Student: The target is the Mth938 domain-containing protein: MTSPTVKALSWGIMEIPDVGNGKDFKLWPGGGREWNWGETGTRHRPGIQVSDIEELITKGATVVVLSRGFENKLRVDAGVLDYLADKNVSVHIAATPEAVTMYNSLAGTTLVGGLFHSTC

The starting nanobody, numbered sequentially, is: QVQLVESGGSLVQPGGSLRLSCAASGRTFSIFIFGWFRQAPGKEREFVAAIKWSDGSTNYADSAKGRFTLSRDNTKNTVYLQMNSLKPDDTAVYYCAATPYIEFSPDDEDYAYWGQGTQVTVSS

Co-folded model of the target and the binder:
């Protein structure tokens, strides 16, 4: 039930040994997958939606880290904050390099999930 | 239910001082950044200053540097803006705002929660 860690990060690529290599990912305790924004219609504005987060909660995350991209272009829809508070799930939102650092620091000791975007 | 309530706005003379307060409630704010914005009649809302709740670090707009000081009081869930050497150009409605983003931003669109504002008037 350990959350997979991000081994490497650069513009447009994340390397996650137990999950794969790609641009965008959902990660949760015990697994992860590539994150396809088309599944929920997500765009940079208004940003990450509740429908993007629900899978992390279903997979058991009690803490989530949300990345905004390298240039902070990805927003987080206001409804996400209320949704996570109602579920008693802690949230951290940061640019992708800092988000990855924070996520990796939590992955060994908490049920952390994350949404990661490795471009703008 | 999150609420931000500003207080302390009043009429002051040029050169005077004023302390604004922003009382926050309805959730824990330990990871939040609190910002002050202001809007004068006929002008766009502009960033004044922000403080990280976690470590008390601050970021000031050029117009505020050297005259305004932010602080916070954990026991009261309150942020303070101490404004010194006030000028007529500081006349505005001052708004408190909060964002869960970990990085400072002068962009009002990055702030999720807003107060209703408190009026500051600087005139002789």
């Amino acid at each position: 039930m350990t959350s997979p860690t991000v081994k490497a990060l650069s513009w447009g690529i994340m390397e996650i040994p137990d999950v794969g290599n790609g641009k965008d990912f959902k990660l949760w305790p015990g697994g992860g997958r590539e994150w396809n924004w088309g599944e929920t219609g997500t765009r940079h504005r208004p940003g990450i939606q509740v429908s993007d987060i629900e899978e992390l909660i279903t997979k058991g995350a009690t803490v989530v880290v949300l990345s905004r991209g390298f240039e902070n272009k990805l927003r987080v829809d206001a409804g996400v904050l209320d949704y996570l508070a109602d579920k008693n799930v802690s949230v951290h939102i940061a640019a992708t390099p800092e988000a990855v650092t924070m996520y990796n620091s939590l992955a060994g000791t908490t049920l952390v999930g994350g949404l990661f975007h490795s471009t703008c | 239910q999150v609420q931000l309530v500003e207080s302390g706005g009043s009429l002051v003379q040029p050169g005077g001082s004023l302390r604004l307060s922003c009382a926050a409630s309805g959730r824990t704010f330990s990871i939040f950044i609190f910002g002050w914005f202001r809007q004068a009649p006929g002008k766009e809302r502009e960033f004044v200053a922000a403080i990280k709740w976690s470590d008390g670090s601050t970021n000031y707009a050029d117009s505020a540097k050297g005259r305004f000081t932010l602080s916070r009081d954990n026991t009261k869930n309150t942020v303070y803006l101490q404004m010194n050497s006030l000028k007529p150009d500081d006349t505005a409605v001052y708004y408190c705002a909060a964002t869960p983003y970990i990085e400072f931003s002068p962009d009002d669109e990055d702030y999720a929660y807003w107060g209703q504002g408190t009026q500051v008037t600087v005139s002789s």

Tutor: Every structure and every change in binding described here is computed, not measured.

Student: What do p.Tyr101Asp, p.Ile102Pro and p.Glu109Leu do together in CDR3?

Tutor: Predicted affinity falls sharply, with no reliable pose. Binder Tyr101 lies against target Arg68 and Ile93, binder Ile102 makes a backbone hydrogen bond with target Ile93, and binder Glu109 forms salt bridges with target Arg45 and Arg75. Proline cannot donate a backbone hydrogen bond and leucine has no charge, but no single edit can be blamed.

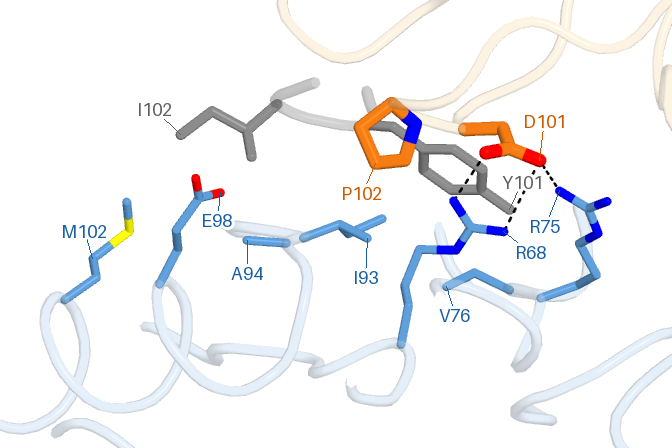
Binder edits p.Tyr101Asp and p.Ile102Pro near target Arg68 and Ile93, with old side chains gray, new ones orange and target residues blue. Only one of the repeated predictions is pictured each time, with dashes for its possible hydrogen bonds; a bond that most other predictions lack is treated as absent in the text.

Student: And p.Tyr101Ala with p.Ile102Phe?

Tutor: Again there is a large fall in predicted affinity and no dependable pose. Alanine may be too short to cover target Ile93, or phenylalanine too bulky where isoleucine meets target Ala94 and Glu98.

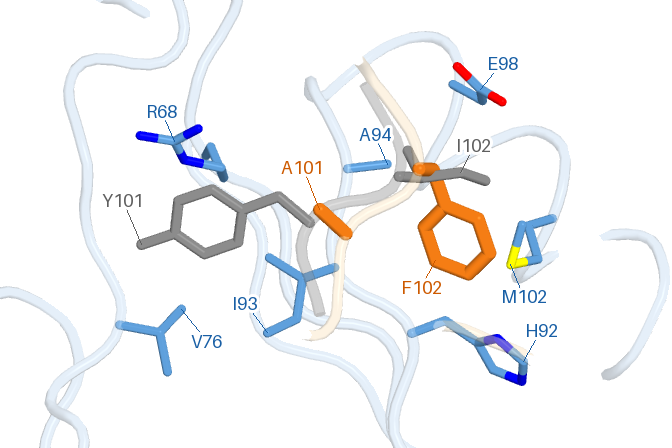
Edits p.Tyr101Ala and p.Ile102Phe overlaid on the template's pose, near target Ile93, Ala94 and Glu98.

Student: What about p.Tyr113Phe, at the end of CDR3?

Tutor: Predicted affinity falls steeply, and the pose becomes uncertain. The tyrosine rests on target Leu81, and phenylalanine lacks only its hydroxyl, so the contacts don't explain this.

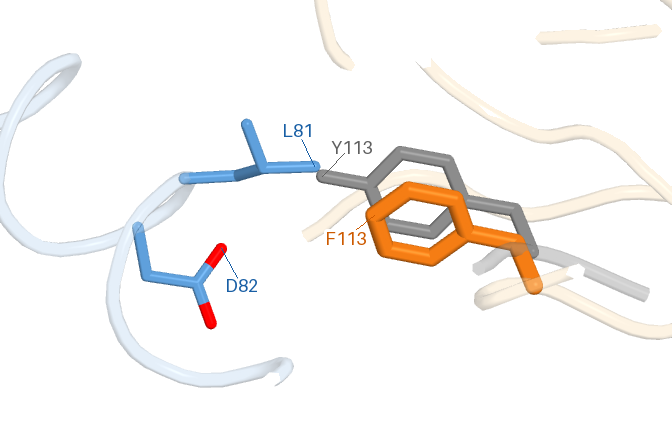
Edit p.Tyr113Phe beside target Leu81 and Asp82.

Student: Suppose p.Tyr101Asp and p.Ile102Pro come with p.Glu103Ser?

Tutor: This mutant's predicted affinity also falls far, without a credible pose. Serine removes a negative charge near target Glu98, but any relief presumably cannot offset changing the two residues that hold target Ile93.

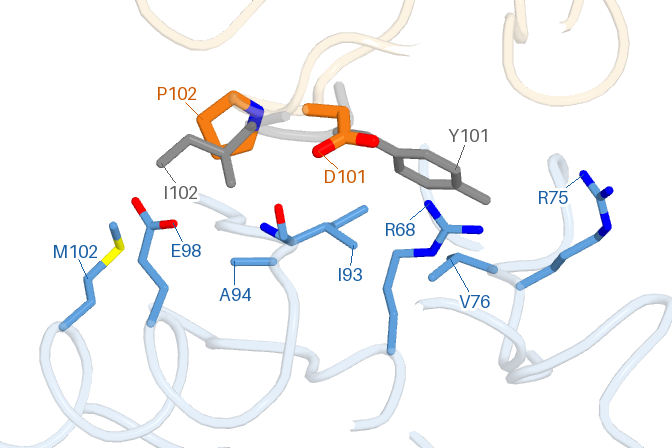
Edits p.Tyr101Asp and p.Ile102Pro overlaid on the template's pose, near target Arg68, Ile93 and Glu98.

Student: How do p.Pro100Ala and p.Ile102Leu fare?

Tutor: Predicted affinity rises, and this mutant becomes the template. Alanine keeps proline's contacts with target Leu81 and Ile93. Leucine keeps the backbone bond to target Ile93 and still touches Ala94, though not Glu98. In CDR1, binder Arg27 gains contact with target Ala85, while binder Ile31 leaves target Val91. Removing proline's constraint may let the loop settle, though the edits aren't tested separately.

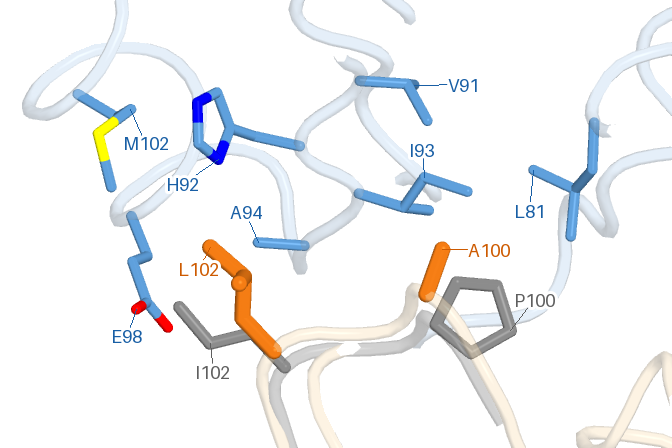
Edits p.Pro100Ala and p.Ile102Leu near target Leu81, Ile93 and Ala94.

Student: What follows from p.Arg27Lys, p.Trp53Leu and p.Tyr101Val?

Tutor: A large rise in predicted affinity, so all three enter the template. Lysine keeps arginine's packing and hydrogen bond at target Ala85, and adds a hydrogen bond to target Asn88. Binder position 53, in CDR2, has no lasting contact either way. Valine gives up target Val76 but still meets Arg68 and Ile93.

Binder Ala100 also leaves target Leu81 and gains a backbone bond with Ile93, while binder Leu102 reaches target His92. CDR3 may now pair better with this strand, although the credit is shared.

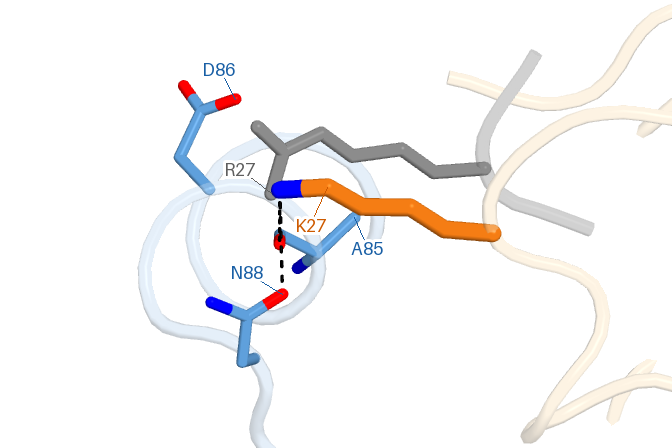
Edit p.Arg27Lys beside target Ala85, Asp86 and Asn88.

Student: What does p.Asp110Tyr do in CDR3?

Tutor: Predicted affinity falls heavily. Aspartate forms salt bridges with target Arg68 and Arg75, whereas tyrosine lies on target Leu81 and Ile93 in a different pose. A bulky, uncharged ring seems a poor fit at the arginines.

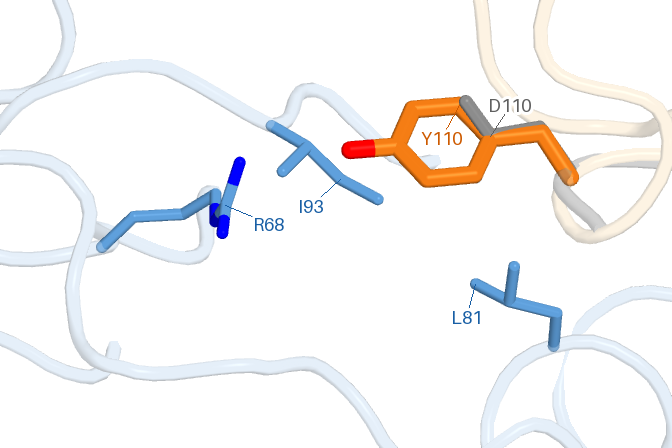
Edit p.Asp110Tyr near target Arg68, Leu81 and Ile93, with the template overlaid on the new pose.

Student: And p.Val101Leu, p.Leu102Ile and p.Glu103Arg?

Tutor: Together they make predicted affinity fall. Leucine loses target Arg68, and isoleucine trades target His92 for Glu98. Arginine forms a salt bridge with target Glu98 but lacks glutamate's hydrogen bond to the target Ala95 backbone. Binder Glu109 also loses its backbone bond to target Arg75. The new charge pairing apparently doesn't repay these losses.

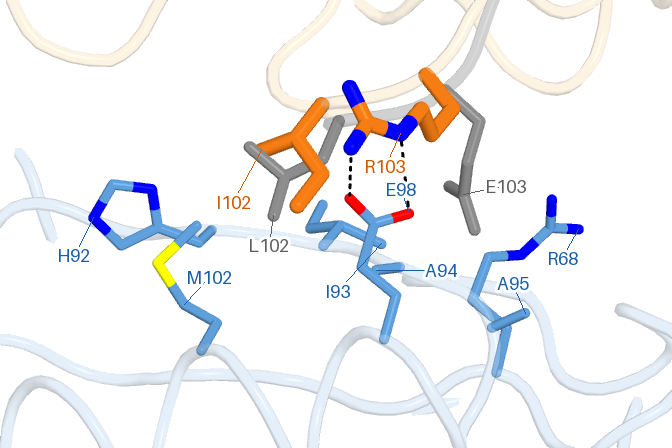
Edits p.Leu102Ile and p.Glu103Arg near target His92, Ala95 and Glu98.

Student: In CDR1, what about p.Phe29Ile?

Tutor: Predicted affinity falls a long way, and no trustworthy pose emerges. Phenylalanine spreads across target Asn88, Val89 and Ser90, a stretch that probably suits a flat ring better than a branched chain.

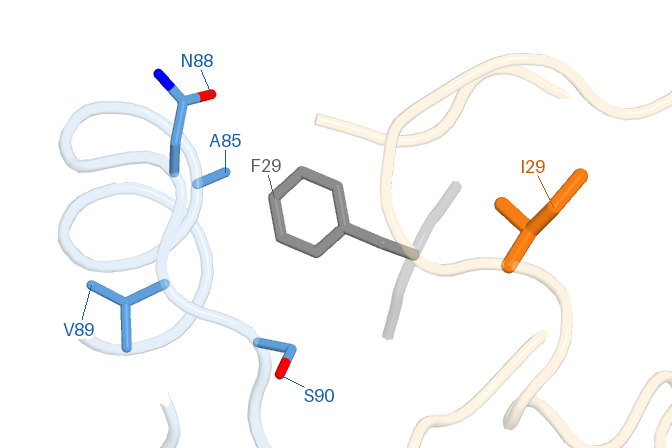
Edit p.Phe29Ile overlaid on the template's pose, beside target Asn88, Val89 and Ser90.

Student: Then p.Phe29Leu with p.Val101Arg and p.Ala112Gly?

Tutor: The fall in predicted affinity is large, with the pose unresolved. The ring is gone again, arginine would bring positive charge near target Arg68, and glycine replaces an alanine that only grazes target Leu81. Any of these might contribute.

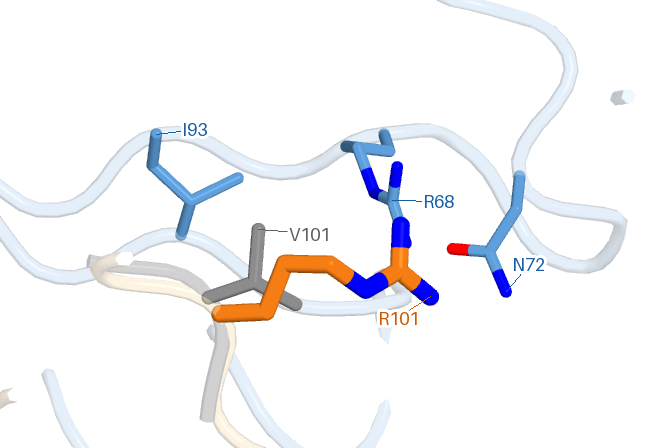
Edit p.Val101Arg overlaid on the template's pose, near target Arg68, Asn72 and Ile93.

Student: What happens with p.Phe32Ser, p.Leu102Ile and p.Asp110Met?

Tutor: Predicted affinity is essentially unchanged, and the template stays. Serine loses CDR1's ring contact with target His92, while isoleucine keeps His92 and the Ile93 backbone bond but loses target Met102. Methionine gives up both salt bridges yet packs against target Arg68. Those bridges therefore look dispensable in this combination, perhaps because a flexible chain can lie along the arginine.

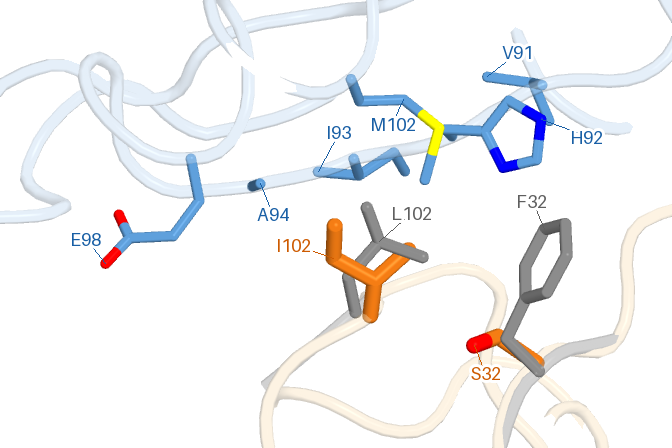
Edits p.Phe32Ser and p.Leu102Ile near target His92, Ile93 and Met102.

Student: And p.Glu109Pro alone?

Tutor: Predicted affinity falls sharply, leaving no convincing pose. Glutamate pairs with target Arg45, and its backbone hydrogen-bonds to target Arg75. Proline removes the charge and restricts the backbone, plausibly upsetting both.

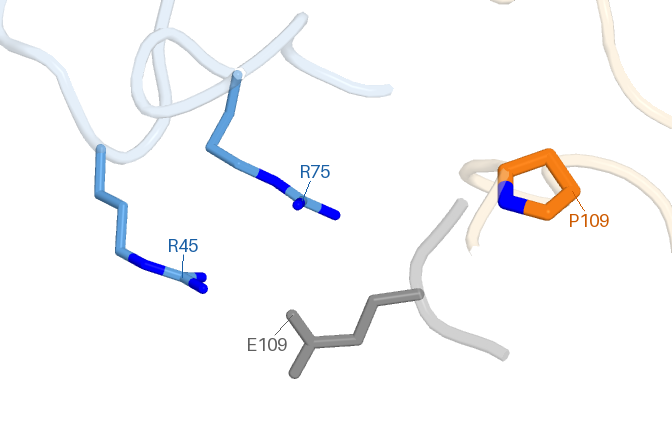
Edit p.Glu109Pro overlaid on the template's pose, beside target Arg45 and Arg75.

Student: How about p.Ala100Pro with p.Asp110Ser?

Tutor: They bring a steep fall in predicted affinity. The pose shifts, with proline meeting target Ala85 and Val91 instead of Ile93. Serine loses both arginine bridges and only brushes target Leu81. Proline may disrupt the strand pairing, though serine could matter as much.

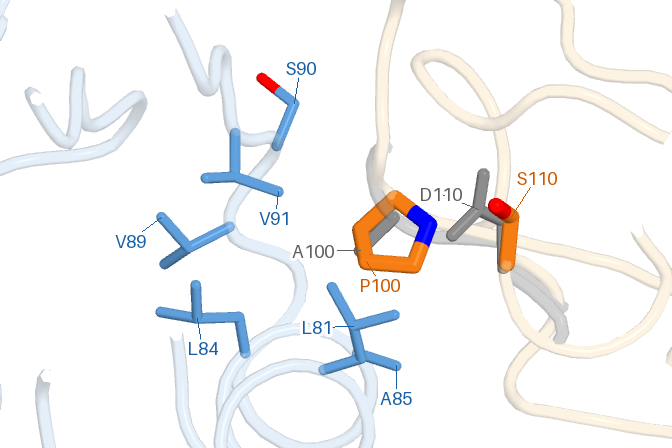
Edits p.Ala100Pro and p.Asp110Ser near target Leu81, Ala85 and Val91, with the template overlaid on the new pose.

Student: What does p.Glu103Leu do?

Tutor: Predicted affinity falls greatly. Leucine removes the like charge beside target Glu98 and still touches it, but loses target Ala94 and the hydrogen bond to Ala95. Binder Val101 also leaves target Arg68, and binder Glu109 loses its bond to target Arg75. As with arginine here, keeping the Ala95 bond appears more valuable than relieving repulsion.

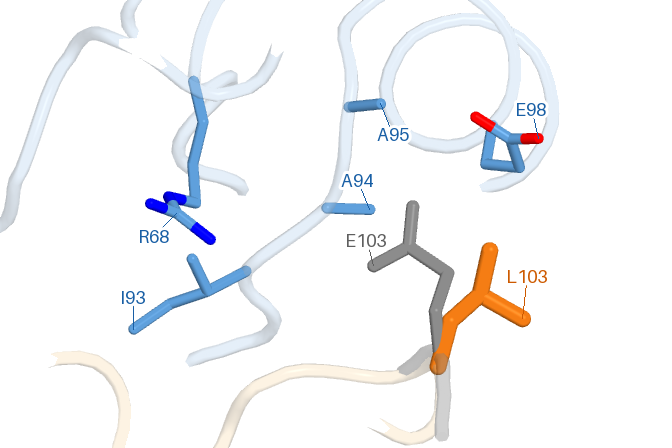
Edit p.Glu103Leu near target Ala94, Ala95 and Glu98.

Student: And p.Leu102Val?

Tutor: Here predicted affinity rises, making this mutant the template. Valine loses target Ala94 but keeps His92, Met102 and the Ile93 backbone bond. Binder Glu103 also no longer sits close to target Glu98's charge. A compact residue that favors strand geometry may seat the loop better.

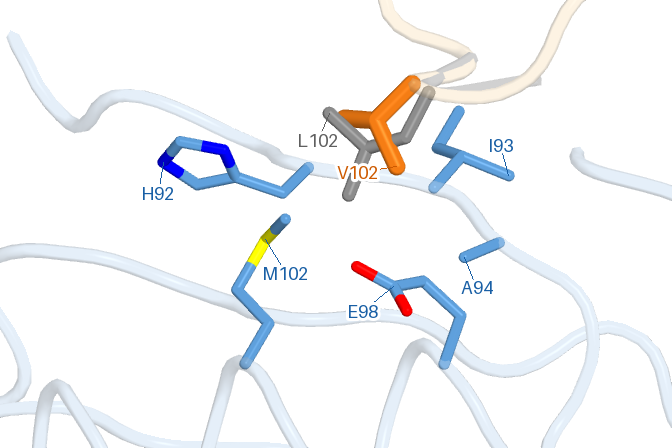
Edit p.Leu102Val near target His92, Ile93 and Met102.

Student: What about p.Lys27Gln with p.Glu109Arg?

Tutor: Predicted affinity falls markedly, and the pose is unreliable. Glutamine may not reproduce lysine's hydrogen bonds to target Ala85 and Asn88, and arginine would face the like charges of target Arg45 and Arg75. Their effects can't be separated.

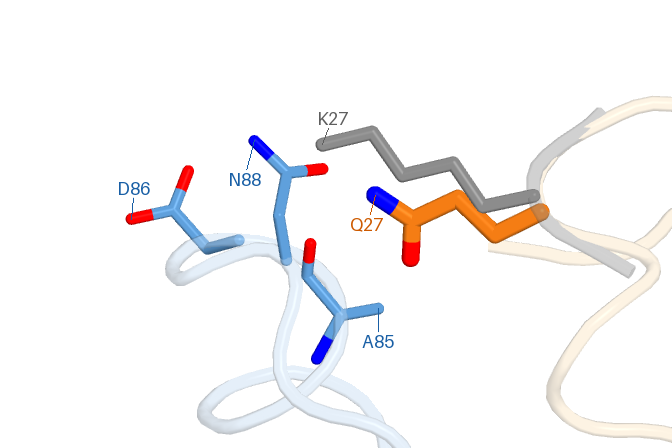
Edit p.Lys27Gln overlaid on the template's pose, beside target Ala85 and Asn88.

Student: Which design is best overall?

Tutor: The template carrying p.Arg27Lys, p.Trp53Leu, p.Pro100Ala, p.Tyr101Val and p.Ile102Val has a confidently modelled interface and a predicted affinity far above the start: QVQLVESGGSLVQPGGSLRLSCAASGKTFSIFIFGWFRQAPGKEREFVAAIKLSDGSTNYADSAKGRFTLSRDNTKNTVYLQMNSLKPDDTAVYYCAATAVVEFSPDDEDYAYWGQGTQVTVSS

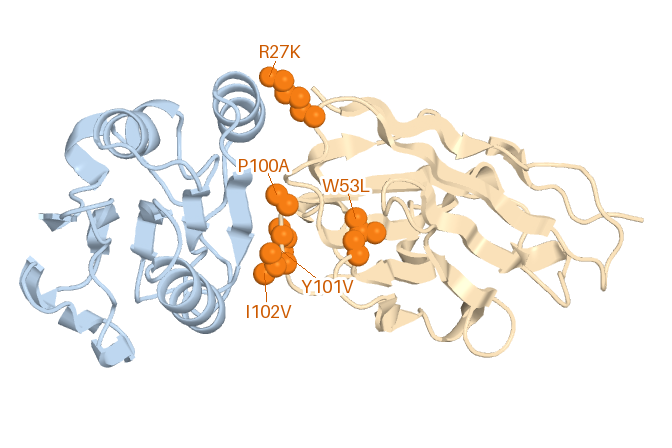
The final complex, with the target pale blue, the binder pale orange and side chains that differ from the start as orange spheres.

Student: What does this target want from a binder?

Tutor: The predictions favor compact nonpolar residues at binder positions 100 to 102, here Ala, Val and Val, with backbone bonds to target Ile93 and packing around His92 and Ile93. They favor binder Glu103 reaching the target Ala95 backbone, and binder Glu109 and Asp110 facing target Arg45, Arg68 and Arg75, though methionine at 110 is tolerated in one combination. In CDR1, they favor Phe29 across target residues 88 to 90 and Lys27 bonding to target Ala85 and Asn88.

Among single edits, they disfavor isoleucine at binder position 29, leucine at 103, proline at 109, tyrosine at 110 and, in the starting design, phenylalanine at 113. On the weaker evidence of combined edits, they also disfavor proline at 100 or 102 and positive charge facing the target's arginines.